# Side-chain changes in a minibinder against ClpP

A phenylalanine projects from a helix of the target, the ATP-dependent Clp protease proteolytic subunit (ClpP) of Nitratidesulfovibrio vulgaris, amid aliphatic, polar and charged neighbors. A 94-residue minibinder is modelled against this surface. All structures here are predicted, and every binding outcome is computed from them rather than measured.

Target sequence: MPVPIVIESTGRAERAYDIYSRLLKDRIVLLGTPIDDQVASLICAQLLFLESENPEKEIHMYINSPGGSVTAGMAIYDTMQYINSPVSTLCMGQAASMGALLLAAGAPGLRFSLPHSRIMIHQPSGGFQGQATDIDIQAREVLRLKQSLNAIMSQHTGKPLEQVALDTERDYFMGPEEAQAYGLIDRVLTSRSEATDTISK

Starting binder: GLRIDVDELGETPAEIREFRQAFADDMFRIFGELGLDEELLQTAARIQGALFRLEDSDDPDEQRRLRRRIRRLVDRLNDLIERLEREQERARRQ

A model of the two together, with the target as the first chain:
Amino acid sequence: MPVPIVIESTGRAERAYDIYSRLLKDRIVLLGTPIDDQVASLICAQLLFLESENPEKEIHMYINSPGGSVTAGMAIYDTMQYINSPVSTLCMGQAASMGALLLAAGAPGLRFSLPHSRIMIHQPSGGFQGQATDIDIQAREVLRLKQSLNAIMSQHTGKPLEQVALDTERDYFMGPEEAQAYGLIDRVLTSRSEATDTISK
Amino acid sequence: GLRIDVDELGETPAEIREFRQAFADDMFRIFGELGLDEELLQTAARIQGALFRLEDSDDPDEQRRLRRRIRRLVDRLNDLIERLEREQERARRQ
């Protein structure tokens, strides 16, 4: 898929950037798609590059994602926790499933949403085929992932594990204020003038 | 242009820092021209890491090893850039 080109004028010259490269220059990493292995690899590479460029400076992750592959999302999650640069998160549009987990995984105090976003948490799902033993093995793995994801969500929200397990039994939709009360985000932002500038950088 | 000249890497910590900062600026320009390629990002991150370690190193043997590694990584980076430029040029002619 072709990537939009942005022209930046410096007063003497013009530079052409693809939009994601221009955002990266401002330490903005955009997660705007479903999460699969290719998306995760590219997001992780961007996080690692920005860390290598300046390990102490904040990275800004903008999230508009329905979620996707749990293993792909976990690669991004682990990289966010691993690197020294603090990663802020901003939900714009939606953060569902693994997208919501990544939203909550932002640095403490730096997890945000715009006012009309939709945030949703639920348990992992799967479909399995094969002989009865194969299906059992796969189902046990999904249940193991469910426990692990609930523990991570409990850690980042401060909710008791058993409460997270109950809430994620079915699709649990929240507006931004509800997500804040749940502990998924720290603040709802209505305009850039209300931000502390951590989002714009 | 779209090529990193490792021979511009200086000897002192201040000169190494200057090269490292210029390298970052060059990489943002290259990303803008060629797009965000996973291998390009990963190779650039490895170069930045090695440059950071070189800047902080007091050990001449470590310094020599890091400089050789940086040269190899920059050669790899320049090969990647050349391939991506050829791919972009062929796509434009289509």

That phenylalanine is target Phe49. The binder meets the site with helix 1, helix 2 and the loop between them. Each step is compared with the baseline, the best design up to that point, and a change is carried forward only where stated.

## The helices around target Phe49

Step 1. Glu38Lys/Leu41Val is predicted to be highly unfavorable for binding. In the baseline's helix 2, Glu38 rests against target Ser41, while binder Leu41 spans target Ala45, Gln46 and Phe49. The variant has no reliable placement. The shorter valine may leave a gap, but its effect cannot be separated from that of the charge reversal.

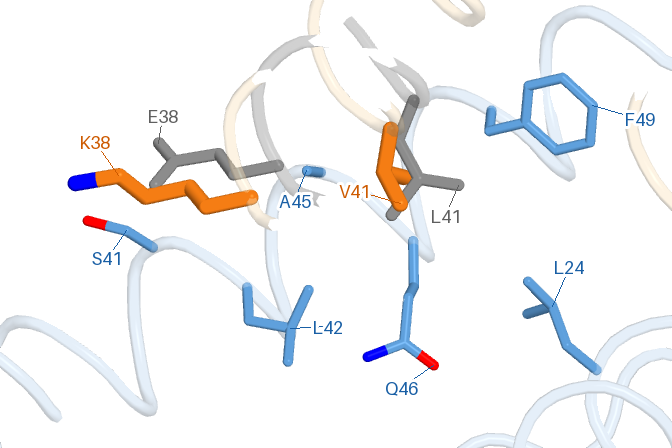
Glu38Lys/Leu41Val near target Ser41, Ala45, Gln46 and Phe49, with old side chains gray, new ones orange and target residues blue. Dashes in these pictures mark polar contacts in a single prediction; the text follows the consensus of the predictions, so the two can differ.

Step 2. The Arg29Glu/Gly49Leu change seems to hurt predicted binding. On binder helix 1, Glu29 replaces a like-charge pairing with a salt bridge to target Arg15. On helix 2, binder Leu49 only grazes target Ser52, as the glycine does. These contacts do not explain the decline.

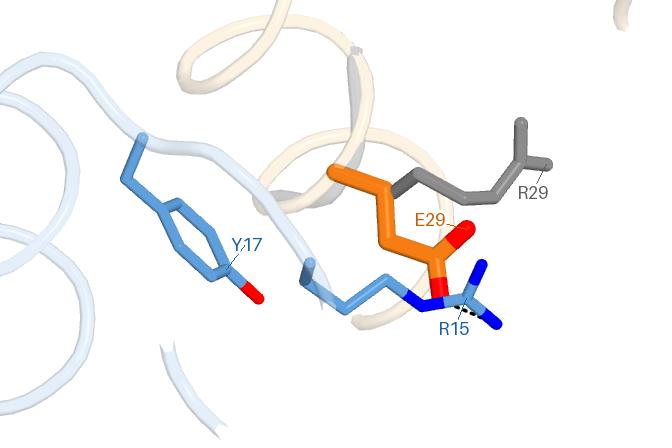
Arg29Glu beside target Arg15 and Tyr17.

Step 3. Ala44Ile is introduced into binder helix 2, and the computed outcome is a steep decline. The alanine's methyl group lies against target Phe49, whereas isoleucine leaves the binding position uncertain. There is probably too little room beside the ring for a branched side chain.

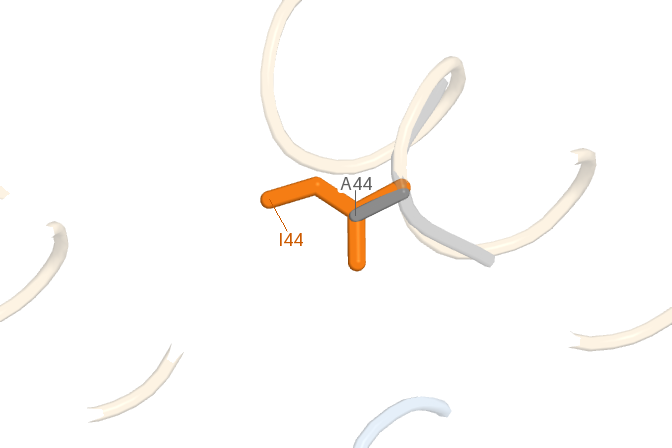
Ala44Ile, with the old binder superimposed on the new pose.

Step 4. With Glu38Ile, the modelled strength of the interaction is essentially undisturbed. Isoleucine keeps the contact with target Ser41 and adds target Leu42. Elsewhere, binder Met27 loses target Phe49, and binder Phe52 shifts from target Pro55 to Glu53, so gains and losses may cancel.

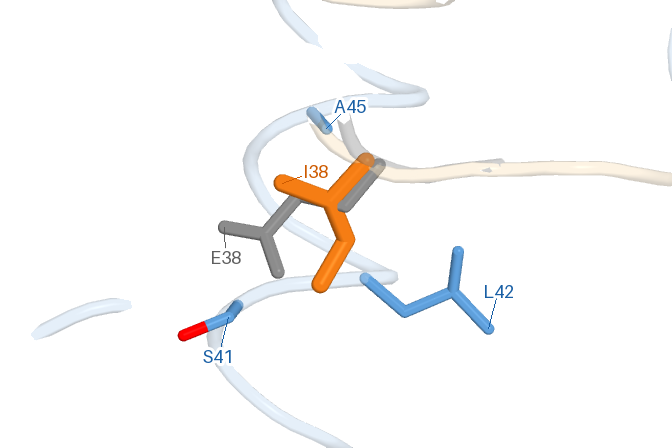
Glu38Ile beside target Ser41, Leu42 and Ala45.

Step 5. Phe28Tyr is strongly unfavorable in the prediction. From binder helix 1, Phe28 nestles among target Leu24, Lys25, Phe49 and Glu53. Tyrosine adds only a hydroxyl, yet no dependable complex emerges, suggesting that this group finds too little space or no hydrogen-bond partner.

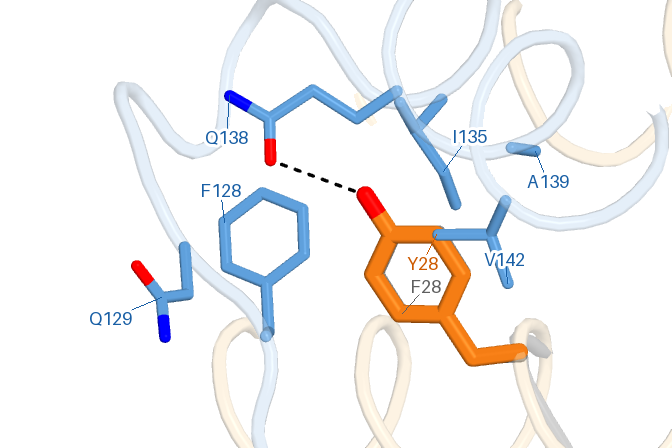
Phe28Tyr, with the old binder overlaid on the new pose near target Phe128, Ile135 and Val142.

Step 6. The Met27Tyr/Leu41Val change appears to hurt modelled binding severely. Both original binder residues touch target Phe49, one from each helix, and the variant cannot be placed with confidence. Leu41Val is shared with step 1, which casts suspicion on valine, although it is never tested alone.

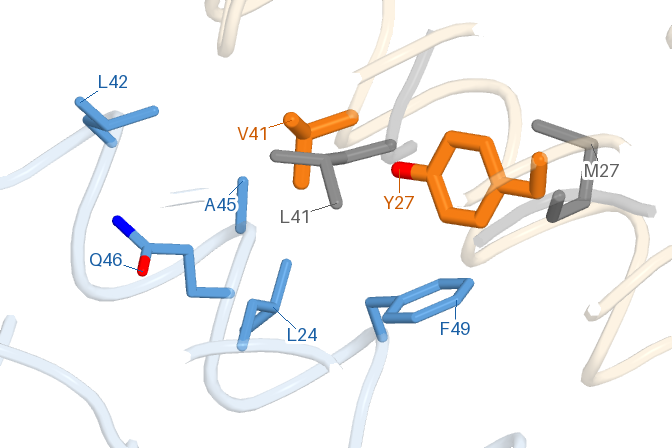
Met27Tyr/Leu41Val near target Leu24, Ala45, Gln46 and Phe49.

Step 7. Binder helix 2 receives Glu38Phe/Ala45Phe, and the predicted outcome is a probable decline. Binder Phe38 retains target Ser41 and reaches target Ala45. At binder position 45, alanine touches target Phe49, but phenylalanine meets target Leu48 and Ser52 instead. The new contacts may not make up for the lost one.

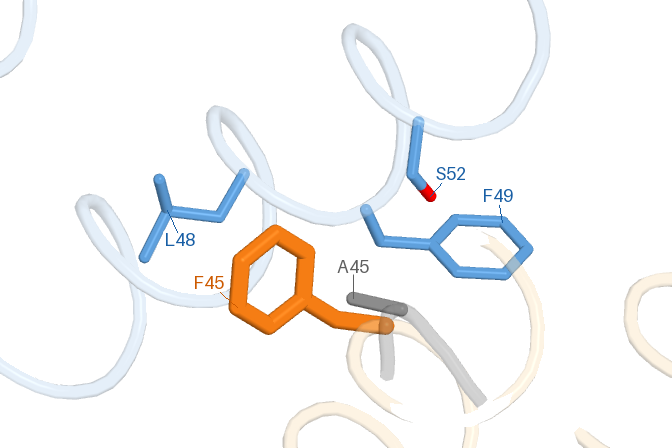
Ala45Phe beside target Leu48, Phe49 and Ser52.

Step 8. Owing to Ala24Tyr, the computed interaction is badly undermined. Ala24, on binder helix 1, only brushes target Glu53, and tyrosine yields no trustworthy arrangement. A light contact need not mean free space, and the large ring may crowd this edge.

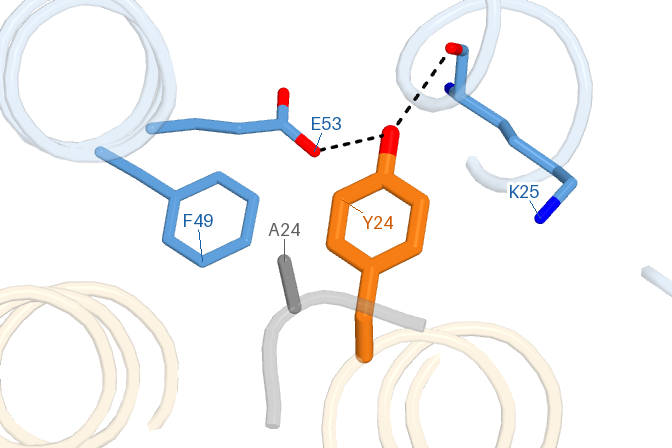
Ala24Tyr near target Lys25, Phe49 and Glu53.

## The binder loop and the polar borders

Step 9. Gln48His is predicted to be unfavorable. On binder helix 2, histidine preserves glutamine's contact with target Ser52 and adds Glu53. Target Leu24 gains binder Leu36 but loses binder Phe28, while binder Phe52 leaves target Pro55. The less flexible ring may fit only at its neighbors' expense.

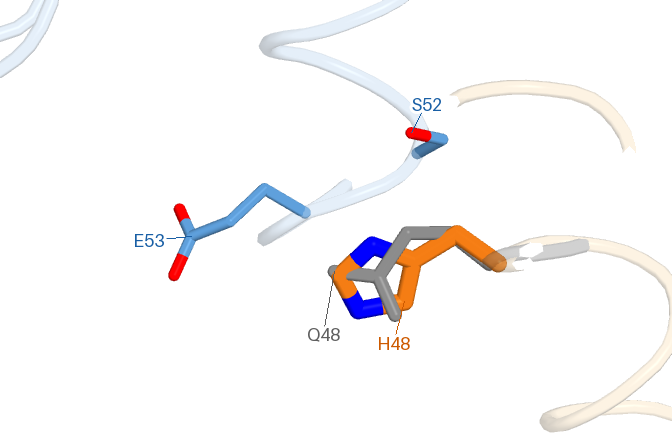
Gln48His beside target Ser52 and Glu53.

Step 10. The Phe23Val/Gly32Arg change seems to hurt computed binding greatly. In binder helix 1, Phe23 has no lasting target contact, while Gly32 skims target Ala16, Tyr17, Asp18 and Ser21. The variant lacks a well-defined binding mode. Arginine may not fit so near the target strand, though losing Phe23 could also disturb the binder's fold.

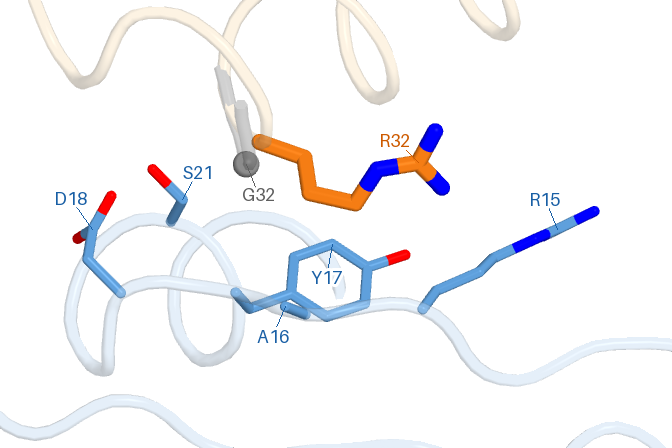
Gly32Arg near target Arg15, Ala16, Tyr17, Asp18 and Ser21.

Step 11. Leu36Asn is made in the binder loop, and predicted binding declines. Leucine lies against target Tyr20, Ser21 and Gln46, whereas asparagine hydrogen-bonds to the latter two. Binder Phe28 also loses target Leu24, and binder Phe52 loses target Pro55, although binder Gln48 gains target Glu53. Polar groups must shed water to pair up, so the new bonds plausibly repay less than leucine's nonpolar packing.

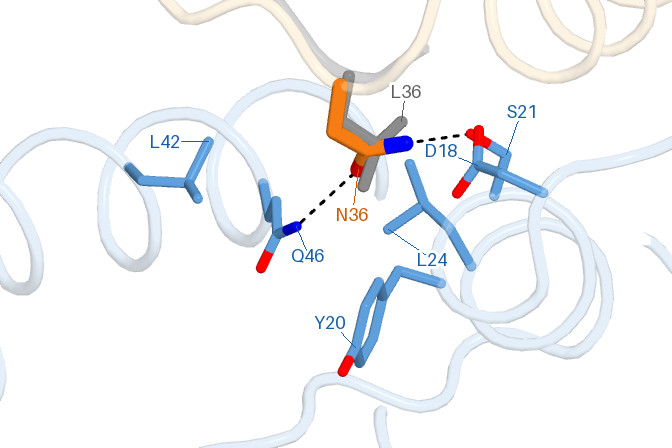
Leu36Asn among target Tyr20, Ser21, Leu24 and Gln46.

Step 12. With Leu36Ser/Phe52Leu, the modelled interaction is severely undermined. In the baseline, Leu36 sits against target Tyr20, Ser21 and Gln46, and binder Phe52 leans on target Pro55. With both shortened, no credible complex is found. Lost nonpolar surface in the loop would agree with step 11, but either change could contribute.

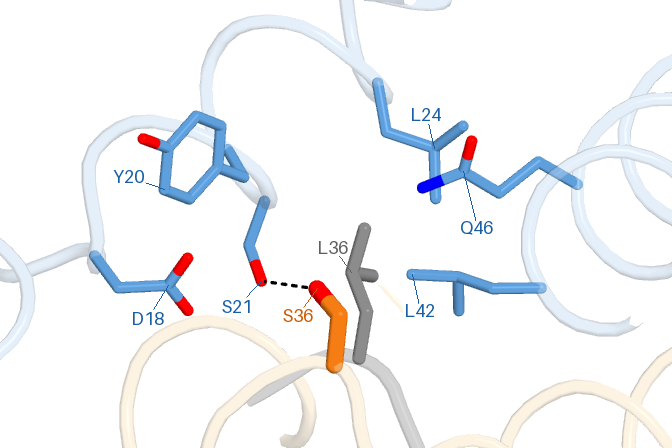
Leu36Ser near target Tyr20, Ser21 and Gln46.

Step 13. Leu36Arg is expected to be highly unfavorable for binding. Leucine's fit against target Tyr20, Ser21 and Gln46 gives way to an uncertain placement of the whole binder. Taken with asparagine and serine, this suggests that the position suits a medium-sized hydrophobic side chain better than a polar or charged one.

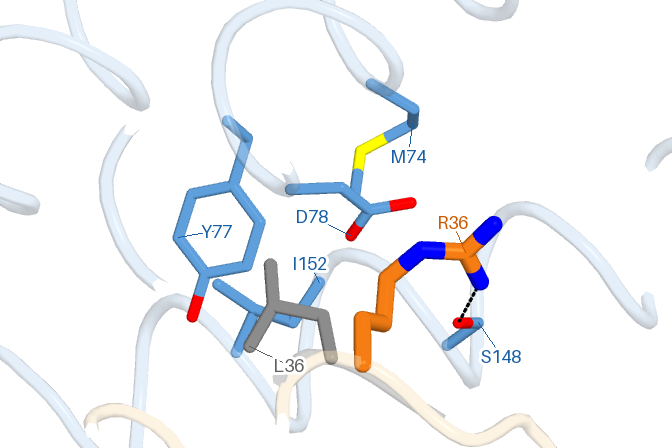
Leu36Arg, with the old binder superimposed on the new pose near target Met74, Tyr77 and Asp78.

## Helix 2 and the adjoining face of helix 1

Step 14. The Phe52Arg change seems to help predicted binding. Where the binder's phenylalanine rests on target Pro55, arginine hydrogen-bonds to the backbone of target Ser52. Carbonyl groups near the end of a helix often lack partners within it, which may explain why a long, positively charged donor suits this spot. The variant becomes the baseline.

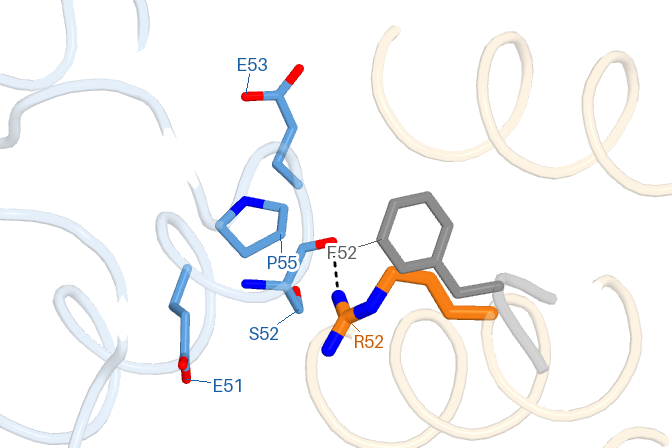
Phe52Arg beside target Glu51, Ser52, Glu53 and Pro55.

Step 15. The binder receives Glu18Ala/Glu38Ala, and the computed outcome is an improvement. Position 18, in binder helix 1, has no persistent target contact before or after. Binder Ala38 still touches target Ser41, and binder Gln42 now reaches target Ala45. Removing bulk or negative charge may let helix 2 settle more closely, but neither change can be credited alone. Both enter the baseline.

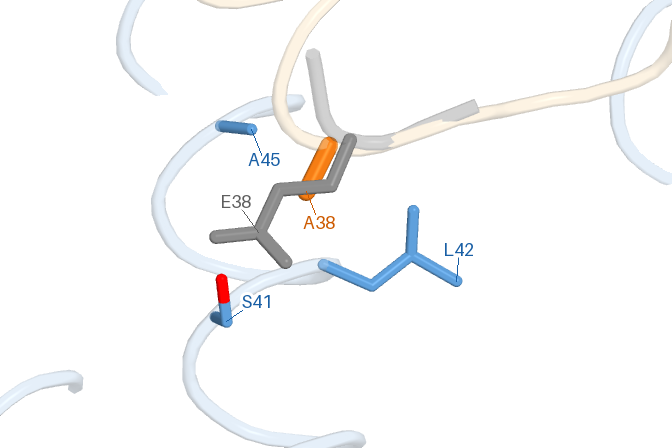
Glu38Ala near target Ser41, Leu42 and Ala45.

Step 16. Owing to Ala24Arg/Ala45Tyr, the predicted interaction is greatly undermined. Binder Arg24 turns a faint contact with target Glu53 into a salt bridge, and binder Tyr45 touches target Leu48 and Phe49, as alanine does in this baseline. Binder Gly32 gains a backbone hydrogen bond with target Asp18, and binder Leu36 reaches target Leu24. However, binder Met27, Ala38 and Gln42 lose target Phe49, Ser41 and Ala45, respectively. The added bulk may tilt the binder out of its earlier fit.

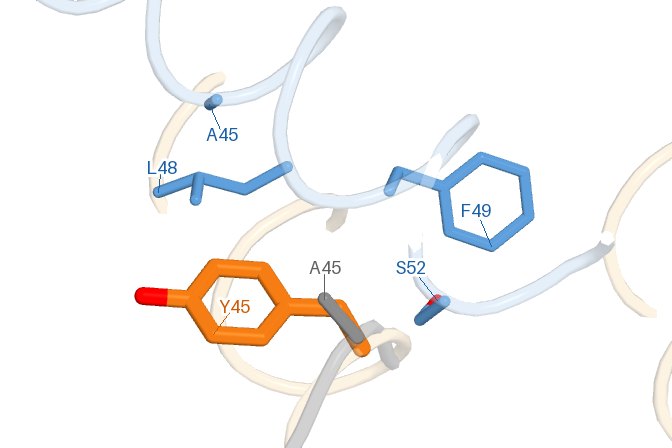
Ala45Tyr beside target Ala45, Leu48, Phe49 and Ser52.

Step 17. Gly32Glu/Ala44Leu is very unfavorable in the model. The binder's glycine lightly meets target Ala16 through Asp18 and Ser21, and its alanine abuts target Phe49. Enlarging both leaves no convincing bound structure. Crowding would be consistent with steps 3 and 10, although each change's share is unknown.

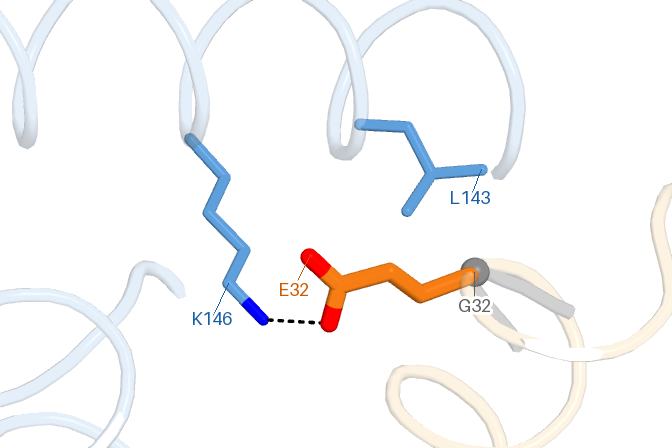
Gly32Glu, with the old binder overlaid on the new pose near target Leu143 and Lys146.

Step 18. The Glu11Asp/Gln42Leu change appears to help predicted binding slightly. Binder position 11, in a loop, makes no consistent target contact in either form. On helix 2, binder Leu42 keeps glutamine's contact with target Ala45 and adds target Leu48. Extended hydrophobic packing is a plausible cause, though it is not isolated. Both changes are carried forward.

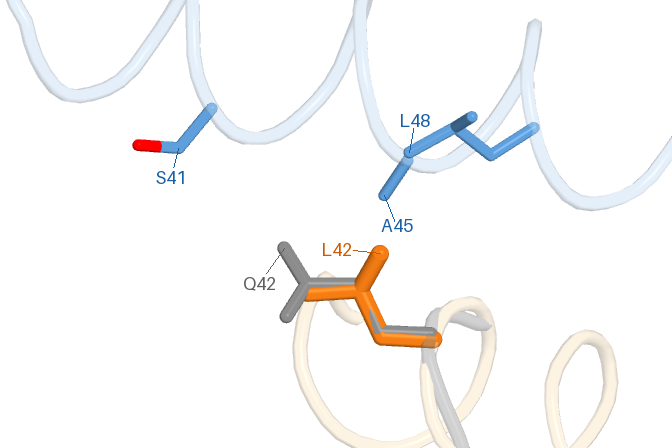
Gln42Leu near target Ser41, Ala45 and Leu48.

## The whole interface

The best design overall carries Glu11Asp/Glu18Ala/Glu38Ala/Gln42Leu/Phe52Arg. It is predicted to bind far better than the starting binder, and its interface is modelled with confidence.

Final binder: GLRIDVDELGDTPAEIRAFRQAFADDMFRIFGELGLDAELLLTAARIQGALRRLEDSDDPDEQRRLRRRIRRLVDRLNDLIERLEREQERARRQ

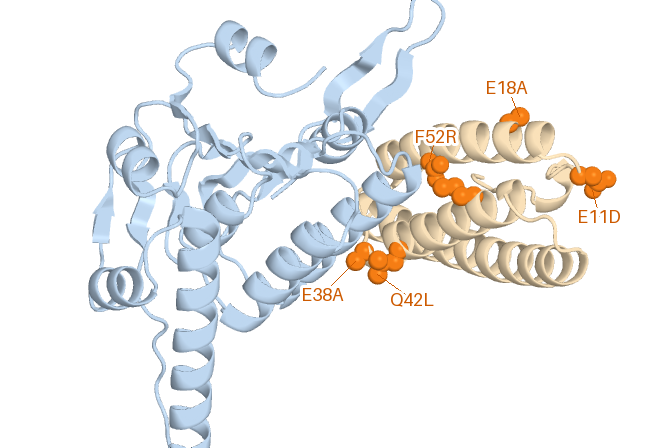
The final complex, with the target pale blue, the binder pale orange and side chains that differ from the start shown as orange spheres.

The predictions favor a close hydrophobic enclosure of target Phe49, built from binder Met27, Phe28, Phe31, Leu41, Ala44 and Ala45. Binder Phe28 and Phe31 also cover target Leu24, and the backbone of Phe31 hydrogen-bonds to target Ser21. In the binder loop, leucine is the preferred residue among those tried at position 36, against target Tyr20, Ser21 and Gln46.

Around this core, the models favor binder Gln48 against target Ser52, together with binder Arg52, which in the final complex hydrogen-bonds to the backbone of target Ser52 and Glu53 and rests on Pro55. Binder position 38 accepts glutamate, isoleucine or alanine, and leucine at binder position 42 may add a little by covering target Ala45 and Leu48.

The predictions argue against a hydroxyl on binder Phe28, polar replacements for Leu36 and bulk at Ala24 or Ala44. On the weaker evidence of paired changes, they also discourage enlarging binder Gly32 or Ala45 and shortening Leu41. Both variants that gain a salt bridge fare worse in the models, so a new charge pair is no assurance of improvement, and preserving the close nonpolar fit appears to matter more.